Researcher: The target is acyl carrier protein from Corynebacterium, and the binder is an antibody Fv.

Target sequence: MDFNDKAASENAVKTGAEGPNVFASVAKILQDVGGISAEDVTPESRFTEDLAVSSLNYIELIVNAEDAFGVRIEDADAKDLTTVQDLIDFINTNKAD

Starting design: VH: EVQLVQSGAEVKKPGSSVKVSCKASGGSSKRYAISWVRQAPGQGLEWMGVIVPVLDSANYAQKFQGRVTITADESTSTAYMELSSLRSEDTAVYYCARVDPKYSLFDYWGQGTLVTVSS VL: NFMLTQPHSVSESPGKTVTISCTRSSGSIRSRAVQWYQQRPGSAPTTVIYENNKRPSGVPDRFSGSIDSSSNSASLTISGLKTEDEADYYCQSLDNSLKHFVFGGGTKLTVL

Structure prediction before any mutation:
Amino acid sequence: MDFNDKAASENAVKTGAEGPNVFASVAKILQDVGGISAEDVTPESRFTEDLAVSSLNYIELIVNAEDAFGVRIEDADAKDLTTVQDLIDFINTNKAD
Amino acid sequence: EVQLVQSGAEVKKPGSSVKVSCKASGGSSKRYAISWVRQAPGQGLEWMGVIVPVLDSANYAQKFQGRVTITADESTSTAYMELSSLRSEDTAVYYCARVDPKYSLFDYWGQGTLVTVSS
Amino acid sequence: NFMLTQPHSVSESPGKTVTISCTRSSGSIRSRAVQWYQQRPGSAPTTVIYENNKRPSGVPDRFSGSIDSSSNSASLTISGLKTEDEADYYCQSLDNSLKHFVFGGGTKLTVL
Repeated sequence: MDFNDKAASENAVKTGAEGPNVFASVAKILQDVGGISAEDVTPESRFTEDLAVSSLNYIELIVNAEDAFGVRIEDADAKDLTTVQDLIDFINTNKAD
Repeated sequence: EVQLVQSGAEVKKPGSSVKVSCKASGGSSKRYAISWVRQAPGQGLEWMGVIVPVLDSANYAQKFQGRVTITADESTSTAYMELSSLRSEDTAVYYCARVDPKYSLFDYWGQGTLVTVSS
Repeated sequence: NFMLTQPHSVSESPGKTVTISCTRSSGSIRSRAVQWYQQRPGSAPTTVIYENNKRPSGVPDRFSGSIDSSSNSASLTISGLKTEDEADYYCQSLDNSLKHFVFGGGTKLTVL
């Protein structure tokens, strides 16, 4: 077991085999619209400061997340989502049952 | 039913600036981008930059960095493009277009604004 | 960054089929969707194909789009060509690394 690779061994791309995984889906969207390797994304990653997500990439992320999870993310809420975990928490709290 | 209406044609001297407006109407969504694209006579489409009005944040093509400023006023649903240090090569029709962020698609275009730069 | 290369012009007779190519210079054509715009003289562009192969409402089904990974290109195909199809056609994609929109150079379609 390689403790130095713990974040990589958590396998952010298990979404297809295990059912919905919000983190893995967000990481996939960031890769698709932002060109950010899923391996570089952590829950603590800040969109602007750590991942260099542009404003266009950010609204692409938000729109794709709304579509993928069936949530509504109002502009006021979107402006307050600083980290990947912030978005995950919002989605988990607000997605349809 | 979304319409983008741009300001009228302008004739400018080299070294001056131009500011073109683009007013959106008929839509209700605030989550879109406005892009500026120009077309010199007989030439193709050239992307200049984009603004996300709800975030008040713009990104510019490398060629125009330092000469172009794109802004937006959400209260009037209007975007602006200002191009400074004009040269004769800047003679073109300037279009604004709405970008649908789901597809990164230019789904609605303004009518275009002819800017002529001549001495 | 990459370029999208289109033929400068194509021509074909009414009723025939024409295909306009759009070749990506680096990176995969599949990395971002390709859109196609039609521009008639004196008018702003309008969308004829989005998401590689989808038509907006109101665009005739004789317009179709496709992607070919082996040639790293997209294609716009217009069947049953009509004189009103005479226009300039542009492909467009997004450079994921630069977040810049990229237009092809445009193709003038003449219907003879």

Where do they meet?

Modeller: The target site is mostly helical, with hydrophobic Leu56, Ile59, Ile62 and Val63 alongside acidic Glu60, Glu66, Asp67 and Asp75. The heavy chain covers much of this, while the light chain reaches toward target Val33 and Gly34. All structures and outcomes here are computed, not measured. Numbering runs sequentially along each chain, rather than following an antibody scheme.

Researcher: What happens with heavy valine 52 to alanine and heavy proline 101 to serine?

Modeller: The pair is predicted to impair binding severely. In the parent sequence, heavy Val52 in CDR-H2 rests against target Ser55, Leu56 and Ile59, and heavy Pro101 in CDR-H3 against target Ile59, Glu60 and Val63. The variant cannot be placed reliably, perhaps because it gives up both hydrophobic surface and loop rigidity.

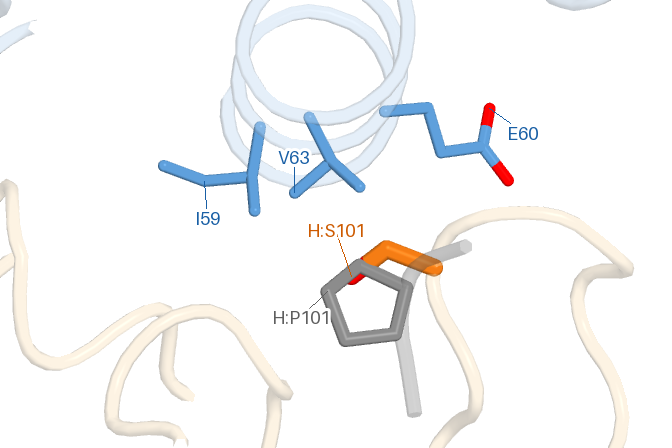
Heavy proline 101 (gray) to serine (orange), with target Ile59, Glu60 and Val63 in blue. Each close-up shows one of several predicted models, with close polar atoms joined by dashes; some don't hold up in repeat predictions, and the text doesn't count them.

Researcher: And heavy proline 101 to histidine with light asparagine 96 to serine?

Modeller: That is a much poorer predicted binder, with no dependable pose. Light Asn96 in CDR-L3 only grazes the target, so I suspect histidine fits badly in proline's place, though the effects are not separated.

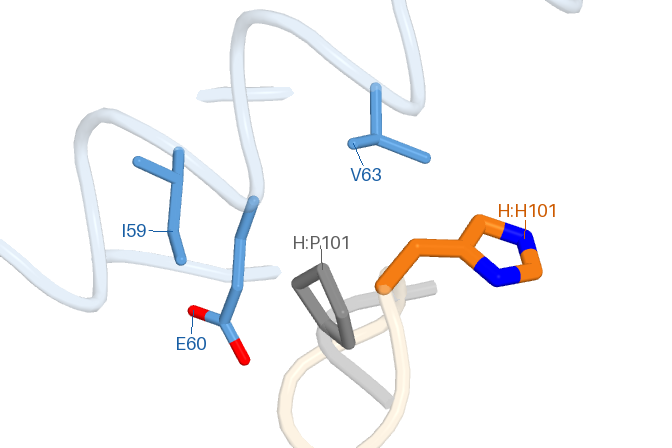
Heavy proline 101 to histidine, overlaid on the parent pose beside target Ile59, Glu60 and Val63.

Researcher: What about heavy leucine 55 to aspartate with heavy proline 101 to valine?

Modeller: These are predicted to impair binding. Heavy Asp55 in CDR-H2 exchanges packing against target Ser55 for a hydrogen bond. Heavy Val101 keeps proline's contacts and adds target Leu56, but heavy Ser104 loses its hydrogen bond to target Glu60. Proline may therefore help shape the loop.

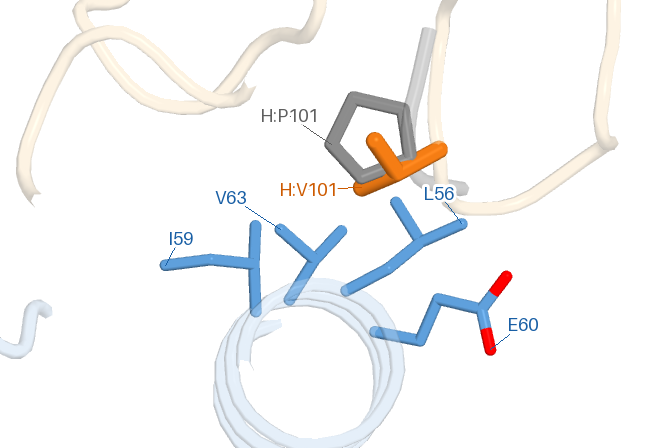
Heavy proline 101 to valine, with target Leu56, Ile59, Glu60 and Val63.

Researcher: How do heavy valine 54 to isoleucine and light leucine 94 to isoleucine fare?

Modeller: They are predicted to improve binding, and both enter the parent sequence. Heavy Ile54 in CDR-H2 retains valine's contact with target Asp75 and reaches target Ile59, as heavy Leu55 now does too. Light position 94 in CDR-L3 loses only a glancing contact with target Glu60, making the added hydrophobic packing the likelier explanation.

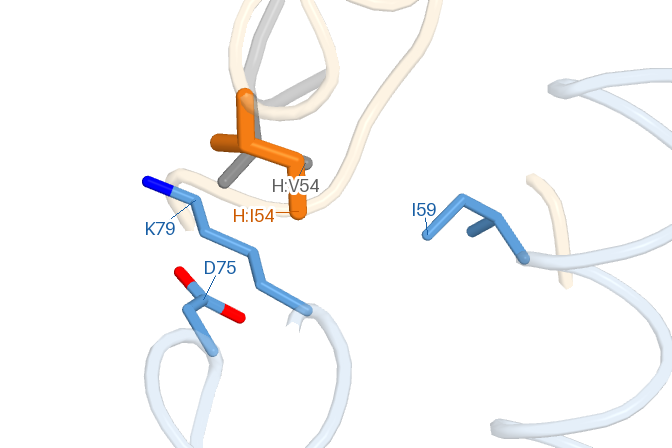
Heavy valine 54 to isoleucine, with target Ile59, Asp75 and Lys79.

Researcher: Then heavy alanine 33 to threonine and light serine 31 to isoleucine?

Modeller: Predicted binding is greatly impaired. Heavy Ala33 in CDR-H1 just brushes target Leu56, as light Ser31 in CDR-L1 does target Asp32. No convincing complex emerges, and such faint contacts do not explain why.

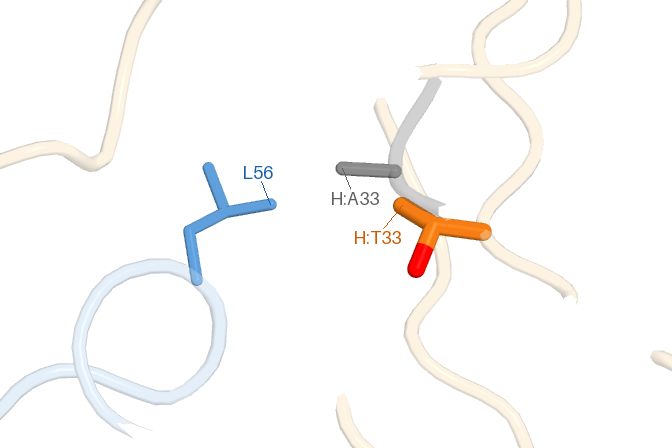
Heavy alanine 33 to threonine, beside target Leu56.

Researcher: What of light asparagine 96 to serine with light lysine 99 to aspartate?

Modeller: This design is a poorer predicted binder. Light Ser96 gives up asparagine's packing against target Gly34 and Gly35. Light Lys99 hydrogen-bonds to the target Gly34 backbone, whereas aspartate bonds to target Ser54 and the Leu56 backbone in a shifted pose. The new bonds apparently do not compensate for releasing the glycines.

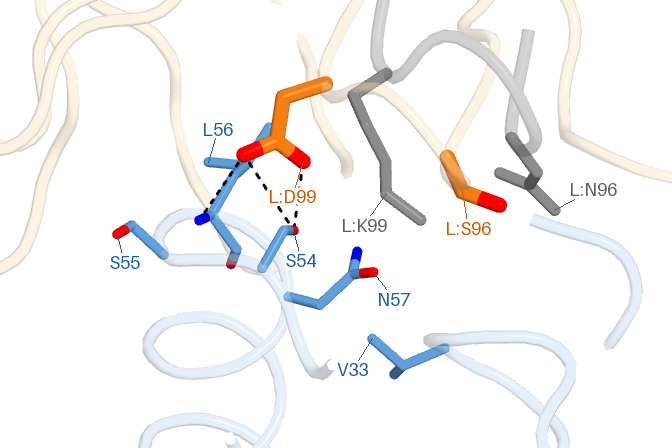
Light lysine 99 to aspartate and asparagine 96 to serine near target Val33, Ser54, Leu56 and Asn57, with the parent overlaid.

Researcher: Consider heavy isoleucine 54 to asparagine, heavy serine 104 to histidine and light arginine 32 to tryptophan.

Modeller: Together they are predicted to impair binding sharply, leaving no trustworthy pose. In the parent, heavy Ile54 provides packing, while target Glu60 takes a hydrogen bond from heavy Ser104 in CDR-H3 and a salt bridge from light Arg32 in CDR-L1. Replacing both of that acid's partners with bulky rings is plausibly costly.

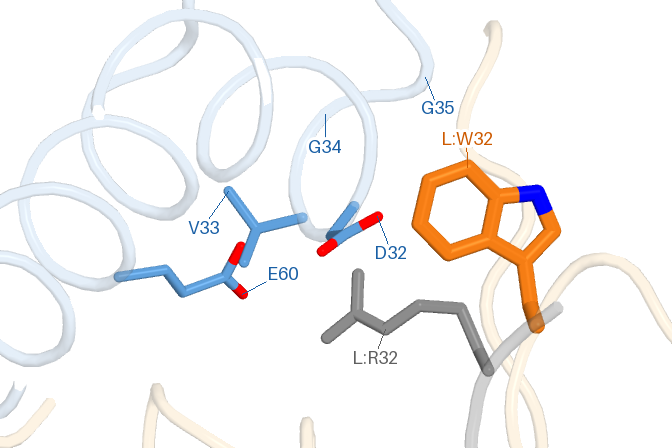
Light arginine 32 to tryptophan, with target Asp32, Val33, Gly34, Gly35 and Glu60.

Researcher: And heavy lysine 30 to arginine with light leucine 98 to isoleucine?

Modeller: That gives a better predicted binder, which becomes the parent sequence. Heavy Lys30 in CDR-H1 hardly reaches target Asp75, but arginine forms a salt bridge with target Glu66. This seems to outweigh its closeness to positively charged target Arg72 and the loss of packing on target Ile59 by heavy Ile54 and Leu55. Heavy Arg31 also ceases to crowd target Arg72. Light position 98 in CDR-L3 makes no lasting contact either way.

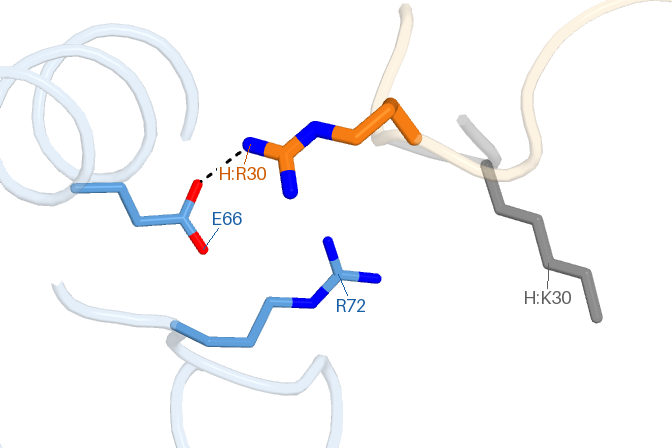
Heavy lysine 30 to arginine near target Glu66 and Arg72, with the parent overlaid.

Researcher: What follows from heavy lysine 102 to aspartate and light asparagine 96 to serine?

Modeller: A far poorer predicted binder. Heavy Lys102 in CDR-H3 forms a salt bridge with target Asp67. Aspartate still touches target Val63 but sets two negative charges together, probably the main penalty. Light Ser96 trades glycine packing for a hydrogen bond to the target Val33 backbone and may share responsibility.

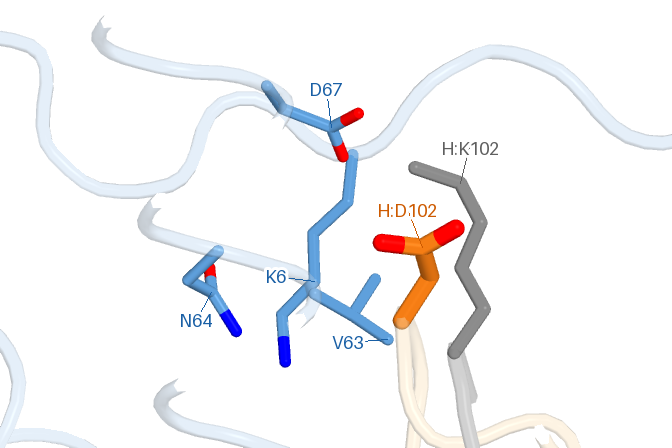
Heavy lysine 102 to aspartate, with target Val63, Asn64 and Asp67.

Researcher: Take heavy arginine 30 to tryptophan, heavy arginine 31 to histidine and heavy valine 52 to tyrosine.

Modeller: These mutations are predicted to impair binding greatly. They remove the CDR-H1 arginines that pair with target Glu66 and Asp75, and put a large ring where valine meets target Ser55 and Ile59. Lost charge and crowding are plausible causes, but the pose is too uncertain to tell.

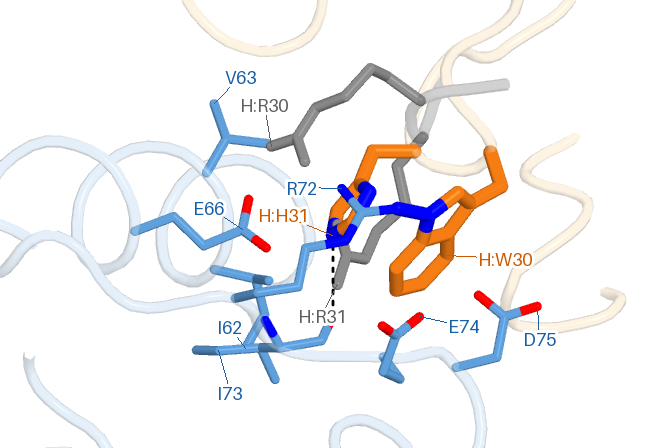
Heavy arginine 30 to tryptophan and arginine 31 to histidine, with target Glu66, Arg72, Ile73 and Asp75.

Researcher: How about heavy proline 101 to histidine, light isoleucine 94 to asparagine and light asparagine 96 to glutamine?

Modeller: The result is a much poorer predicted binder that finds no reliable placement. Light Ile94 only skims target Glu60, so disturbing heavy Pro101 on the helix, or light Asn96 against target Gly34 and Gly35, seems more likely to matter.

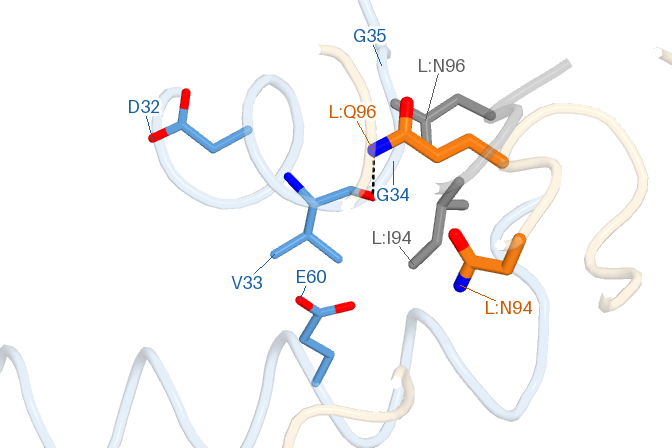
Light asparagine 96 to glutamine and isoleucine 94 to asparagine, with target Val33, Gly34, Gly35 and Glu60.

Researcher: And light serine 31 to threonine with light arginine 32 to tyrosine?

Modeller: They are predicted to impair binding substantially. Light Arg32 forms a salt bridge with target Glu60 and hydrogen-bonds to the target Val33 backbone. Neutral tyrosine does neither, and threonine loses serine's faint touch on target Asp32. Some heavy-chain packing on target Ile59 and Val63 also disappears, suggesting that the arginine steadies the wider interface.

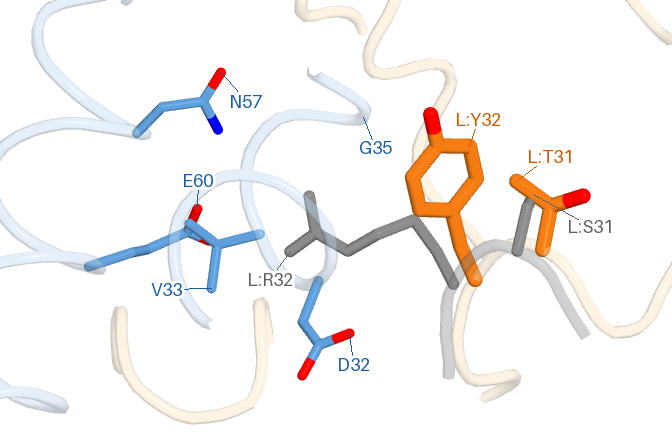
Light arginine 32 to tyrosine and serine 31 to threonine, with target Asp32, Val33 and Glu60.

Researcher: What do heavy arginine 31 to isoleucine and heavy leucine 55 to asparagine do?

Modeller: They make a poorer predicted binder. Heavy Arg31 lies against target Ile59, pairs with target Glu66 and Asp75, and bonds to the target Ile73 backbone. Isoleucine holds no steady contact, and the pose moves. Heavy Asn55 replaces packing against target Ser55 with a hydrogen bond, seemingly too little compensation.

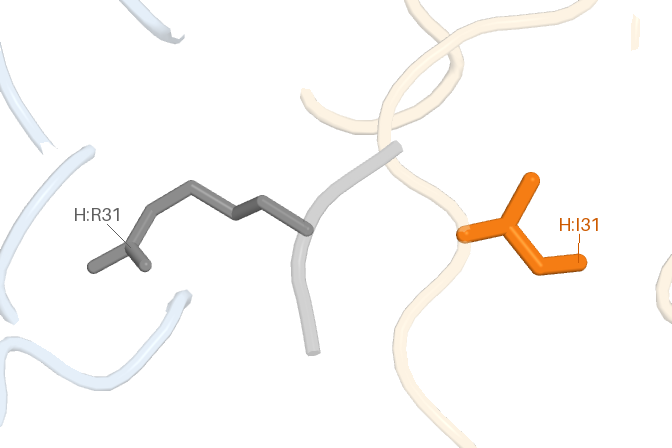
Heavy arginine 31 to isoleucine, with the parent overlaid on the variant's pose.

Researcher: What about heavy arginine 31 to leucine, light serine 31 to arginine and light asparagine 96 to valine?

Modeller: This combination is predicted to improve binding, and all three join the parent sequence. Heavy Leu31 settles against target Ile59, Ile62 and Val63, while heavy Arg30 takes over the bonds to target Asp75 and Ile73. Light Arg31 reaches beyond serine to hydrogen-bond with the backbone of target Gln31 and Asp32, and light Val96 keeps contact with target Gly34. Leucine's shape may suit the patch better than isoleucine's, but their companion mutations differ, so none earns sole credit.

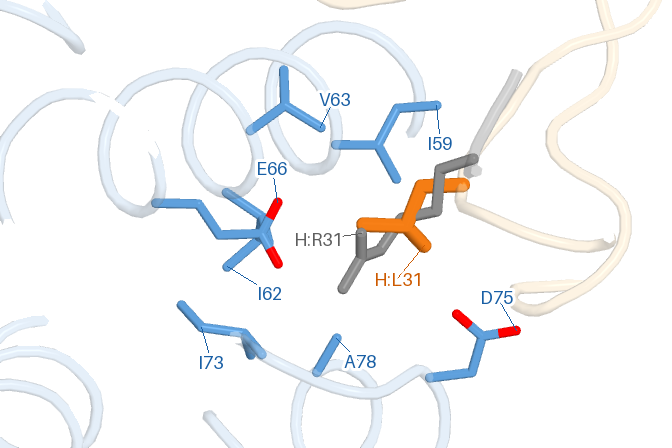
Heavy arginine 31 to leucine, with target Ile59, Ile62, Val63, Glu66 and Asp75.

Researcher: And heavy arginine 30 to tyrosine with heavy proline 101 to alanine?

Modeller: Those are predicted to impair binding. Heavy Tyr30 packs against target Val63, Glu66 and Arg72 and hydrogen-bonds to that glutamate, but both of arginine's salt bridges are gone. Heavy Ala101 retains target Ile59 while losing target Glu60 and Val63. Either loss could contribute.

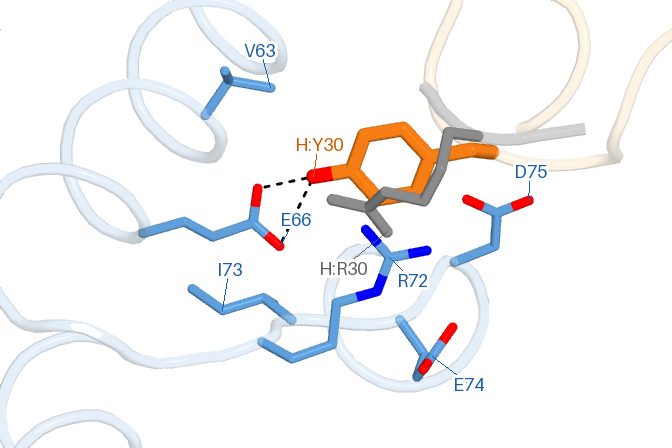
Heavy arginine 30 to tyrosine, with target Val63, Glu66, Arg72 and Asp75.

Researcher: Which design is best overall?

Modeller: The one carrying heavy Arg30, Leu31 and Ile54 with light Arg31, Ile94, Val96 and Ile98, a far better predicted binder than the start.

Its sequence: VH: EVQLVQSGAEVKKPGSSVKVSCKASGGSSRLYAISWVRQAPGQGLEWMGVIVPILDSANYAQKFQGRVTITADESTSTAYMELSSLRSEDTAVYYCARVDPKYSLFDYWGQGTLVTVSS VL: NFMLTQPHSVSESPGKTVTISCTRSSGSIRRRAVQWYQQRPGSAPTTVIYENNKRPSGVPDRFSGSIDSSSNSASLTISGLKTEDEADYYCQSIDVSIKHFVFGGGTKLTVL

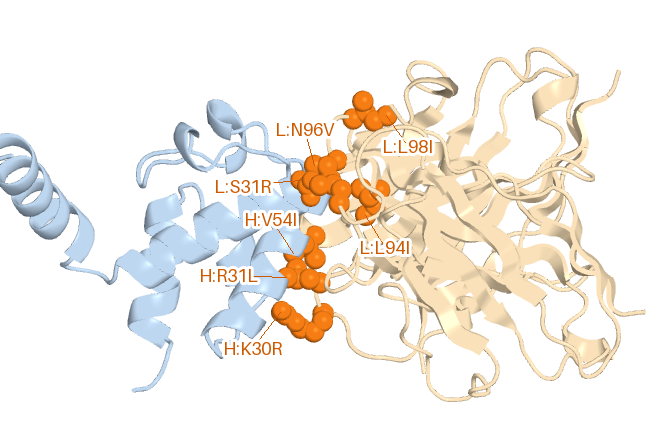
The final complex, with the target pale blue, the binder pale orange and side chains differing from the start as orange spheres.

Researcher: What does this target want from a binder?

Modeller: The predictions favor a closely fitted hydrophobic centre with positive charges around it. Heavy Leu31, Val52 and Pro101, with light Phe101, cover target Leu56, Ile59, Ile62 and Val63, and nonpolar heavy Ile54 and Leu55 pack alongside. Heavy Arg30 pairs with target Glu66 and Asp75, heavy Lys102 with target Asp67, and light Arg32 with target Glu60, which small, polar heavy Ser104 also engages. Light Arg31 adds hydrogen bonds to the target backbone.

They disfavor aspartate at heavy 102 or light 99, aromatic rings in place of the salt-bridging arginines, and resizing heavy Val52. Every design replacing heavy Pro101 also fares worse. Because the mutations always come in combination, each of these preferences remains an inference.